Client: The target is a DUF3830 domain-containing protein from the PVC group, possibly a single domain of it: MPRQFEIVFARSGVTVVAELLEEAAPITCENFWNALARPVTDTLHHGGETGPEMWVFVPPPAEELPYENATVFPEHGDVLYYHYRQPPTRDGVMVYDIGIYWDRGQSKLKQGWIPGNLFARVTGREQIKLLRAEAGRLLTEGEGRVTLRRLAACGPRRPER

My starting design is an 88-residue minibinder: SKELKVDVDDPEKQKKIDDFLKEKRKKIEAFKKRMRELRGASEEERAKVERAFLKELYKRVREFDKELGADRMLSYFVYAAVKVMLES

This is the structural model for those sequences.
Amino acid sequence: MPRQFEIVFARSGVTVVAELLEEAAPITCENFWNALARPVTDTLHHGGETGPEMWVFVPPPAEELPYENATVFPEHGDVLYYHYRQPPTRDGVMVYDIGIYWDRGQSKLKQGWIPGNLFARVTGREQIKLLRAEAGRLLTEGEGRVTLRRLAACGPRRPER
Amino acid sequence: SKELKVDVDDPEKQKKIDDFLKEKRKKIEAFKKRMRELRGASEEERAKVERAFLKELYKRVREFDKELGADRMLSYFVYAAVKVMLES
């Protein structure tokens, strides 16, 4: 069973679950999972030219990531991993984010297409409705906070227990 | 450090970025002072002030992104620099 992580929207308290695409993007998945050894909380931004994207900075990976399962045409529920490098300097800085798409998007800027590693997916009609509601809040109320955290393998406490 | 440098090869873009970040540092410092003055205010009042500031701040970052000609890599470094200022 693929590993899963939670996306927790602080403003509403809503949680959605994303499933890692372990076979399609193994290196990206492993490095992202390791970055969530502790929960990651940061500002949730909305995309501009990419369309229906919510995005958040994430901690750097332990290794340089190759393109894996990369796409410029994300669909609803797709989670893409992006990395960017400033122009070279001795102390060159990299930044990293994930883009969470609530509808069909284009990972494109005026200067060209920017592929992202499609490494996770939020699935199911109810979860997509929740994503779209959160996107609505983001677009009308402005930036909020989001927490990314590993989902426990056994999930929530069972009634029998 | 308390500041992320945004470094580009284009001197004209570099000046625009430097000026923008300088202006935002001033606004962020004023916001932090305002929040300290509101320590006695209700959580609702403090949250309202914070939401309004962050909404306007990131609206201006997105507007600046468009002015730069939609260089997404550069725009994300500007977002990162603003984040460092807020957290410092």

How does it sit?

Consultant: All structures and binding effects here are computed, not measured. The binder's third helix lies across the target's strands, meeting Trp55, Phe57 and Tyr84, while its second helix reaches the target's His45 and Glu143.

Client: What happens with aspartate 7 to leucine, lysine 24 to glutamine and methionine 73 to glycine?

Consultant: Asp7 grazes the target's Thr89, Lys24 has no lasting partner, and Met73 rests on the target's Tyr84. Predicted affinity is far lower, with no reliable placement. Glycine may weaken the helix and uncover Tyr84, but the substitutions aren't separated.

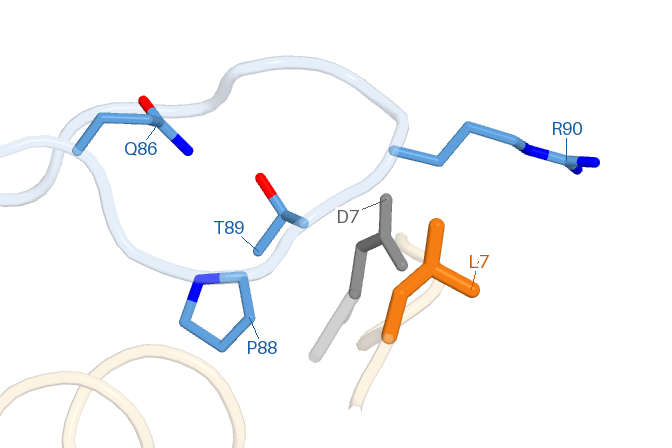
Aspartate 7 to leucine near Gln86 and Thr89, with the old side chain gray, the new orange and target residues blue. Throughout, dashed lines are the polar contacts of just the one model drawn; the discussion ignores those that don't recur across predictions.

Client: And arginine 62 to serine, aspartate 71 to asparagine and arginine 72 to leucine?

Consultant: The arginines form salt bridges with the target's Glu143 and Glu53, respectively, and Asp71 brushes its Leu109 and Gln111. Computed binding goes down sharply, leaving the position uncertain. Losing both charge pairs is a plausible cause.

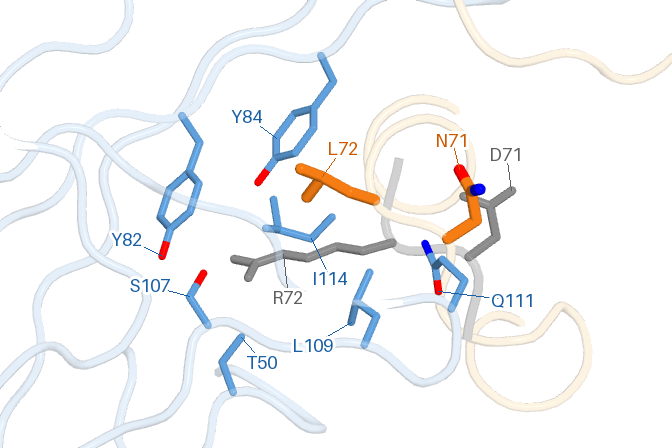
Arginine 72 to leucine and aspartate 71 to asparagine, overlaid on the parent's pose near Tyr84 and Leu109.

Client: What about tyrosine 58 to glutamine alone?

Consultant: Tyr58 lies against the target's His45 and Glu143. The substitution is computed to be strongly unfavorable, and no dependable complex emerges. Flexible glutamine probably can't replace the ring's broad surface.

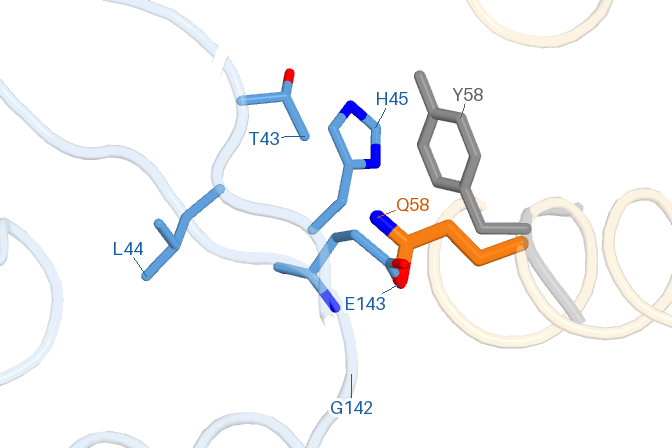
Tyrosine 58 to glutamine, overlaid on the parent's pose beside His45 and Glu143.

Client: Suppose I combine glutamate 3 to valine, aspartate 7 to valine and tyrosine 79 to phenylalanine.

Consultant: Glu3 has no regular contact, Asp7 skims the target's Thr89, and Tyr79 nestles among its His45, Trp55 and Phe57. Predicted binding is greatly reduced, with no settled arrangement. Position 79 loses only a hydroxyl, and the contacts don't reveal the cause.

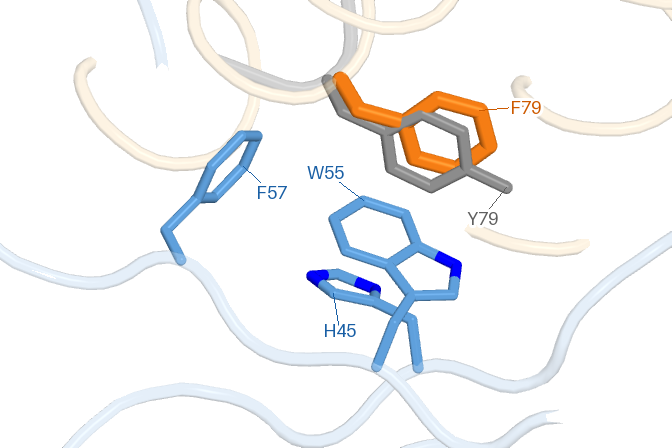
Tyrosine 79 to phenylalanine, overlaid on the parent's pose among His45, Trp55 and Phe57.

Client: And tyrosine 79 to valine by itself?

Consultant: This takes the ring away from those same target aromatics. Predicted affinity is much lower, and the docking is unreliable. Valine is probably too short to fill the space.

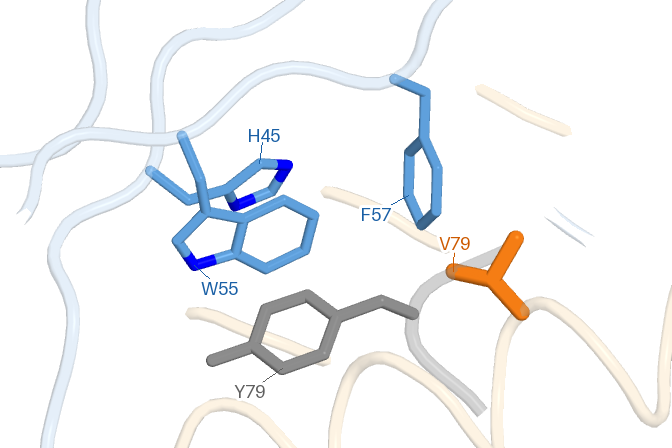
Tyrosine 79 to valine, with His45, Trp55 and Phe57.

Client: How does lysine 55 to tyrosine fare?

Consultant: The binder's Lys55 leans on the target's Glu141 and Gly142. Computed binding goes down steeply, without a trustworthy placement. A flexible, positive side chain may suit this acidic edge better than a rigid ring.

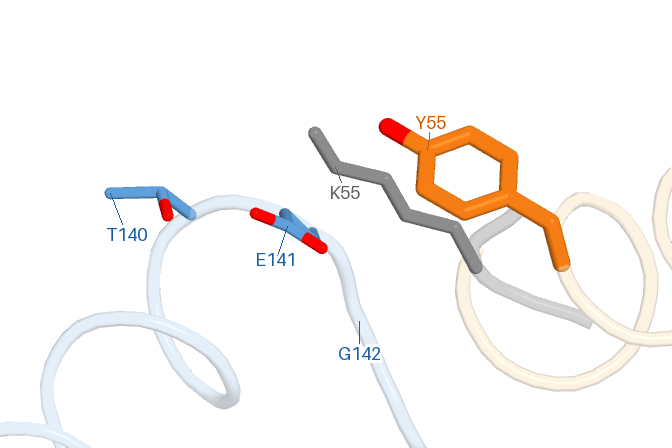
Lysine 55 to tyrosine near Thr140, Glu141 and Gly142.

Client: Take arginine 72 to tyrosine, phenylalanine 77 to leucine and alanine 80 to serine.

Consultant: On the target, Arg72 pairs with Glu53 and hydrogen-bonds to Tyr84, Phe77 covers Val93 and Val95, and Ala80 meets Phe57. The mutant is computed to be highly unfavorable, its orientation unresolved. Lost charge, a smaller hydrophobic side chain or added polarity could each contribute.

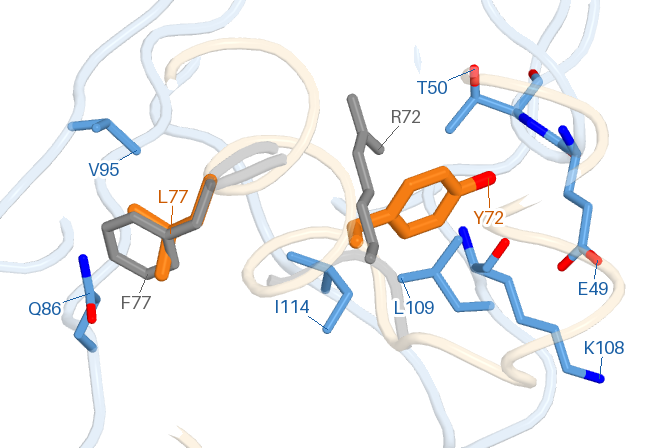
Arginine 72 to tyrosine and phenylalanine 77 to leucine, overlaid on the parent's pose near Thr50, Val95 and Leu109.

Client: What of aspartate 71 to histidine?

Consultant: Asp71, in a loop, only brushes the target's Leu109 and Gln111. Predicted binding is heavily reduced, and no clear complex forms. Such faint contacts don't explain it; perhaps aspartate stabilizes the start of the third helix.

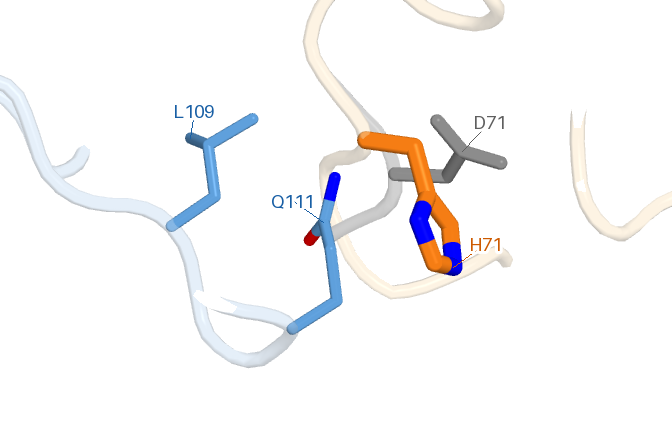
Aspartate 71 to histidine, overlaid on the parent's pose near Leu109 and Gln111.

Client: Consider aspartate 9 to histidine, tyrosine 76 to isoleucine and lysine 83 to tyrosine.

Consultant: Asp9 has no steady partner. Tyr76 touches the target's Trp55 and Tyr84, and Lys83 its Asp42 and Phe57. Predicted affinity is far lower, with the placement in doubt. Shortening residue 76 or removing Lys83's salt bridge to Asp42 might be responsible.

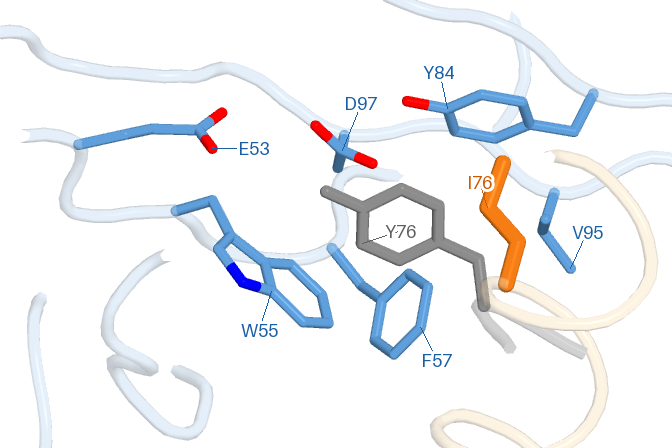
Tyrosine 76 to isoleucine, overlaid on the parent's pose near Glu53, Trp55 and Tyr84.

Client: And methionine 73 to isoleucine?

Consultant: Met73 sits against the target's Tyr84. Computed binding goes down a long way, with no convincing fit. Isoleucine is also hydrophobic, so methionine's reach and unbranched shape likely matter.

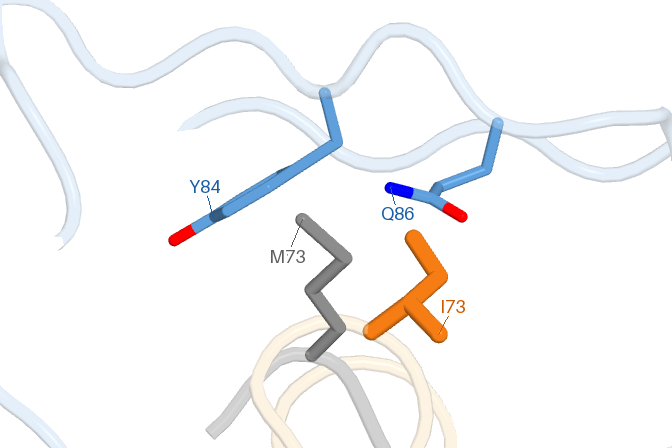
Methionine 73 to isoleucine beside Tyr84 and Gln86.

Client: What about tyrosine 76 to arginine?

Consultant: Tyr76 rests against the target's Trp55 and Tyr84. Predicted affinity is much higher, and this mutant becomes the parent. Arg76 keeps both contacts and adds salt bridges to the target's Glu53 and Asp97. Its long stem apparently serves the aromatics while its charged tip satisfies the acids. The binder's Arg72 also settles against the target's Tyr84 and Ile114.

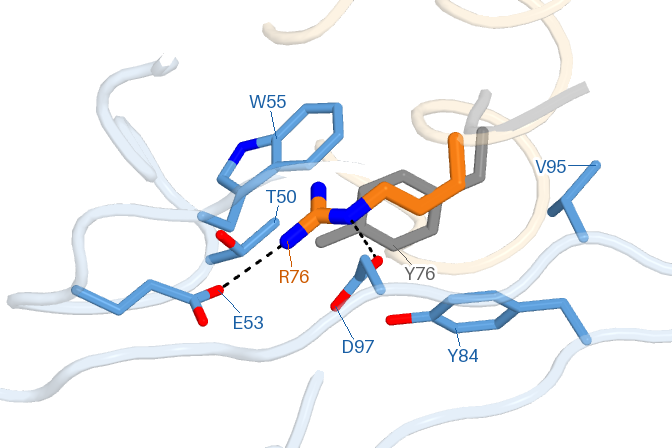
Tyrosine 76 to arginine among Glu53, Trp55, Tyr84 and Asp97.

Client: On that parent, what does lysine 83 to tryptophan do?

Consultant: Lys83 pairs with the target's Asp42 and lies along its Phe57. The substitution is computed to be very unfavorable, leaving no credible docking. Tryptophan cannot make the salt bridge and may crowd the site.

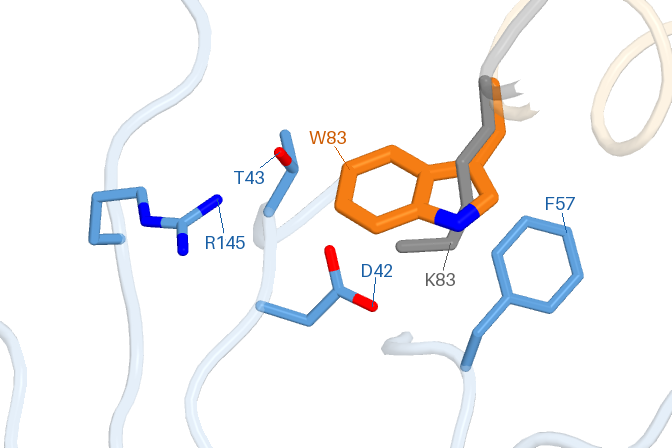
Lysine 83 to tryptophan, overlaid on the parent's pose near Asp42 and Phe57.

Client: How about aspartate 7 to phenylalanine, tyrosine 79 to tryptophan and valine 82 to isoleucine?

Consultant: Asp7 now touches the target's Pro88 and makes a backbone hydrogen bond to its Gln86. Tyr79 meets the target's His45, Trp55 and Phe57, while Val82 has no consistent contact. Predicted binding is improved, and all three carry forward into the new parent.

Phe7 keeps the hydrogen bond and lies against the target's Gln86 and Pro87, Trp79 keeps tyrosine's partners, and Ile82 still has none. Elsewhere, the binder's Arg72 gains a hydrogen bond to the target's Tyr82, while Lys55 loses its contacts. The larger ring at 79 may fill its site better, but no substitution is isolated.

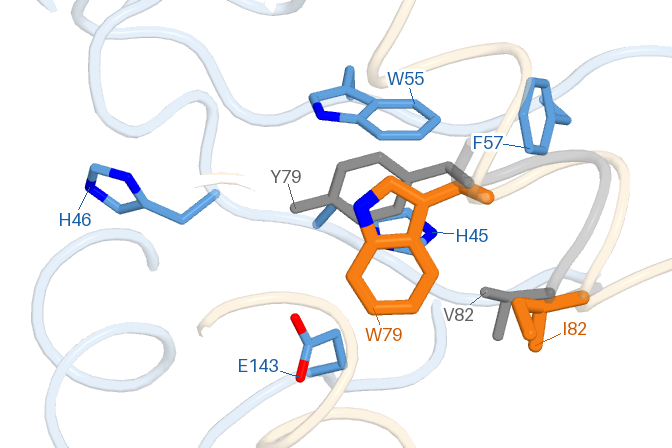
Tyrosine 79 to tryptophan and valine 82 to isoleucine, with His45, Trp55 and Phe57.

Client: Then phenylalanine 7 to valine?

Consultant: Phe7 contacts the target's Gln86 and Pro87. Predicted binding is essentially unchanged, so the parent stays. Val7 still touches Gln86 but loses Pro87 and the backbone hydrogen bond, suggesting that neither those contacts nor the ring contribute much.

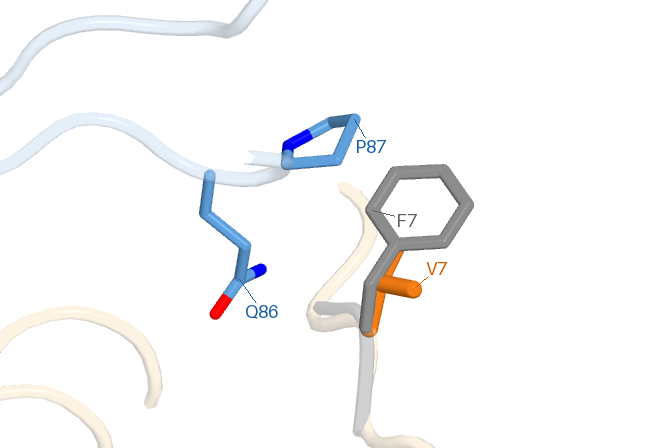
Phenylalanine 7 to valine beside Gln86 and Pro87.

Client: What about phenylalanine 77 to leucine, alanine 80 to glycine and lysine 83 to alanine?

Consultant: Phe77 spans the target's Tyr84, Arg85, Gln86, Val93 and Val95. Ala80 and Lys83 meet its Phe57, and Lys83 also its Asp42. Computed binding goes down drastically, with no well-defined complex. Every side chain shrinks, probably costing both packing and a salt bridge, though their shares are unknown.

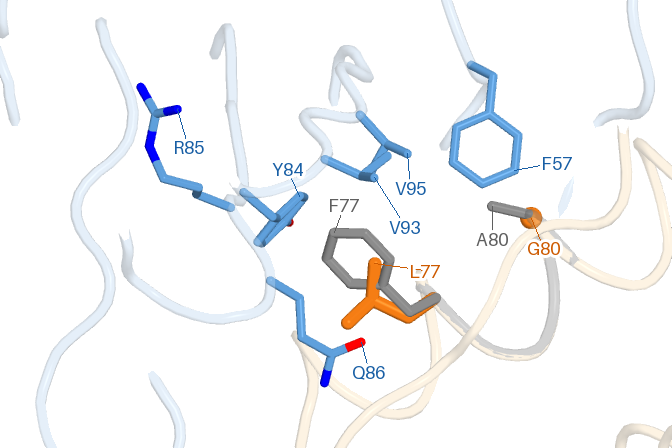
Phenylalanine 77 to leucine and alanine 80 to glycine, overlaid on the parent's pose near Phe57, Val93 and Val95.

Client: And tyrosine 58 to tryptophan, arginine 72 to methionine and leucine 74 to phenylalanine?

Consultant: On the target, Tyr58 touches Thr43 and Glu143, Arg72 bonds with Glu53, Tyr82 and Tyr84, and Leu74 grazes Gln86. Predicted affinity is far lower. Trp58 meets the target's His45 and Glu143, and Phe74 its Ile114, but Met72 merely skims its Gln111. Losing arginine's polar network is the likeliest explanation, though it isn't tested alone.

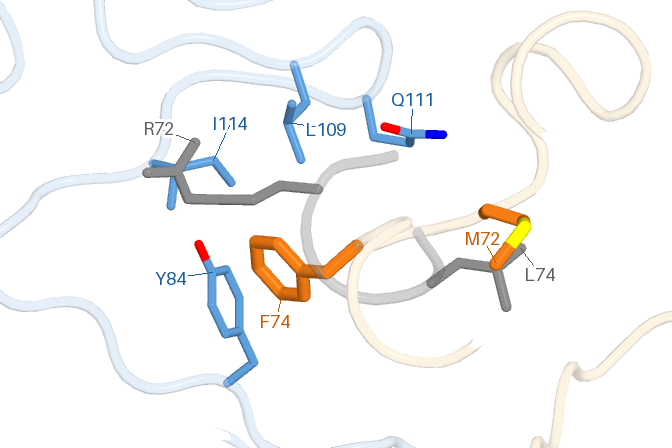
Arginine 72 to methionine and leucine 74 to phenylalanine near Tyr84, Gln111 and Ile114, with the parent overlaid on the mutant's pose.

Client: Which design is best overall?

Consultant: The one carrying Phe7, Arg76, Trp79 and Ile82, with a confidently modelled interface and predicted affinity far above the start: SKELKVFVDDPEKQKKIDDFLKEKRKKIEAFKKRMRELRGASEEERAKVERAFLKELYKRVREFDKELGADRMLSRFVWAAIKVMLES

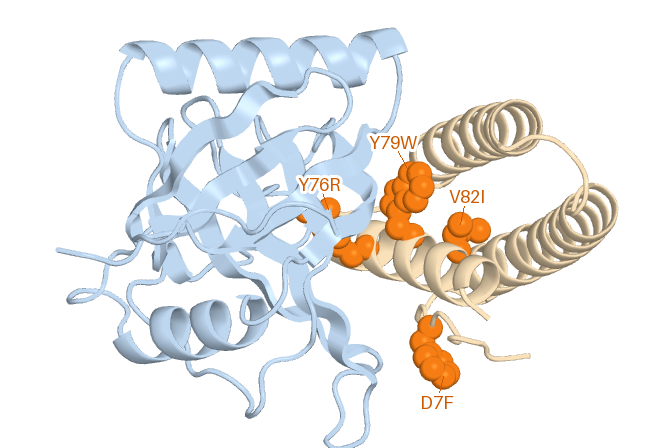
The final complex, with the target pale blue, the binder pale orange and side chains that differ from the start as orange spheres.

Client: So what does this target want?

Consultant: The predictions favor a helix with long, positive side chains that lie along the target's aromatics and reach its acids: Arg76 to Glu53 and Asp97, Arg72 to Glu53, and Lys83 to Asp42. They favor a large aromatic at binder position 79 against the target's His45, Trp55 and Phe57, with Met73 on its Tyr84 and Tyr58 beside its Glu143. The binder's Arg62, Phe77 and Ala80 look worth keeping, though they change only in combinations, while position 7 accepts phenylalanine or valine.

The predictions argue against removing those positive charges, putting short or branched residues at 73 or 79, or replacing Tyr58 with glutamine. They also disfavor tyrosine at 55 and histidine at 71, so even a lightly engaged position may not be free to change.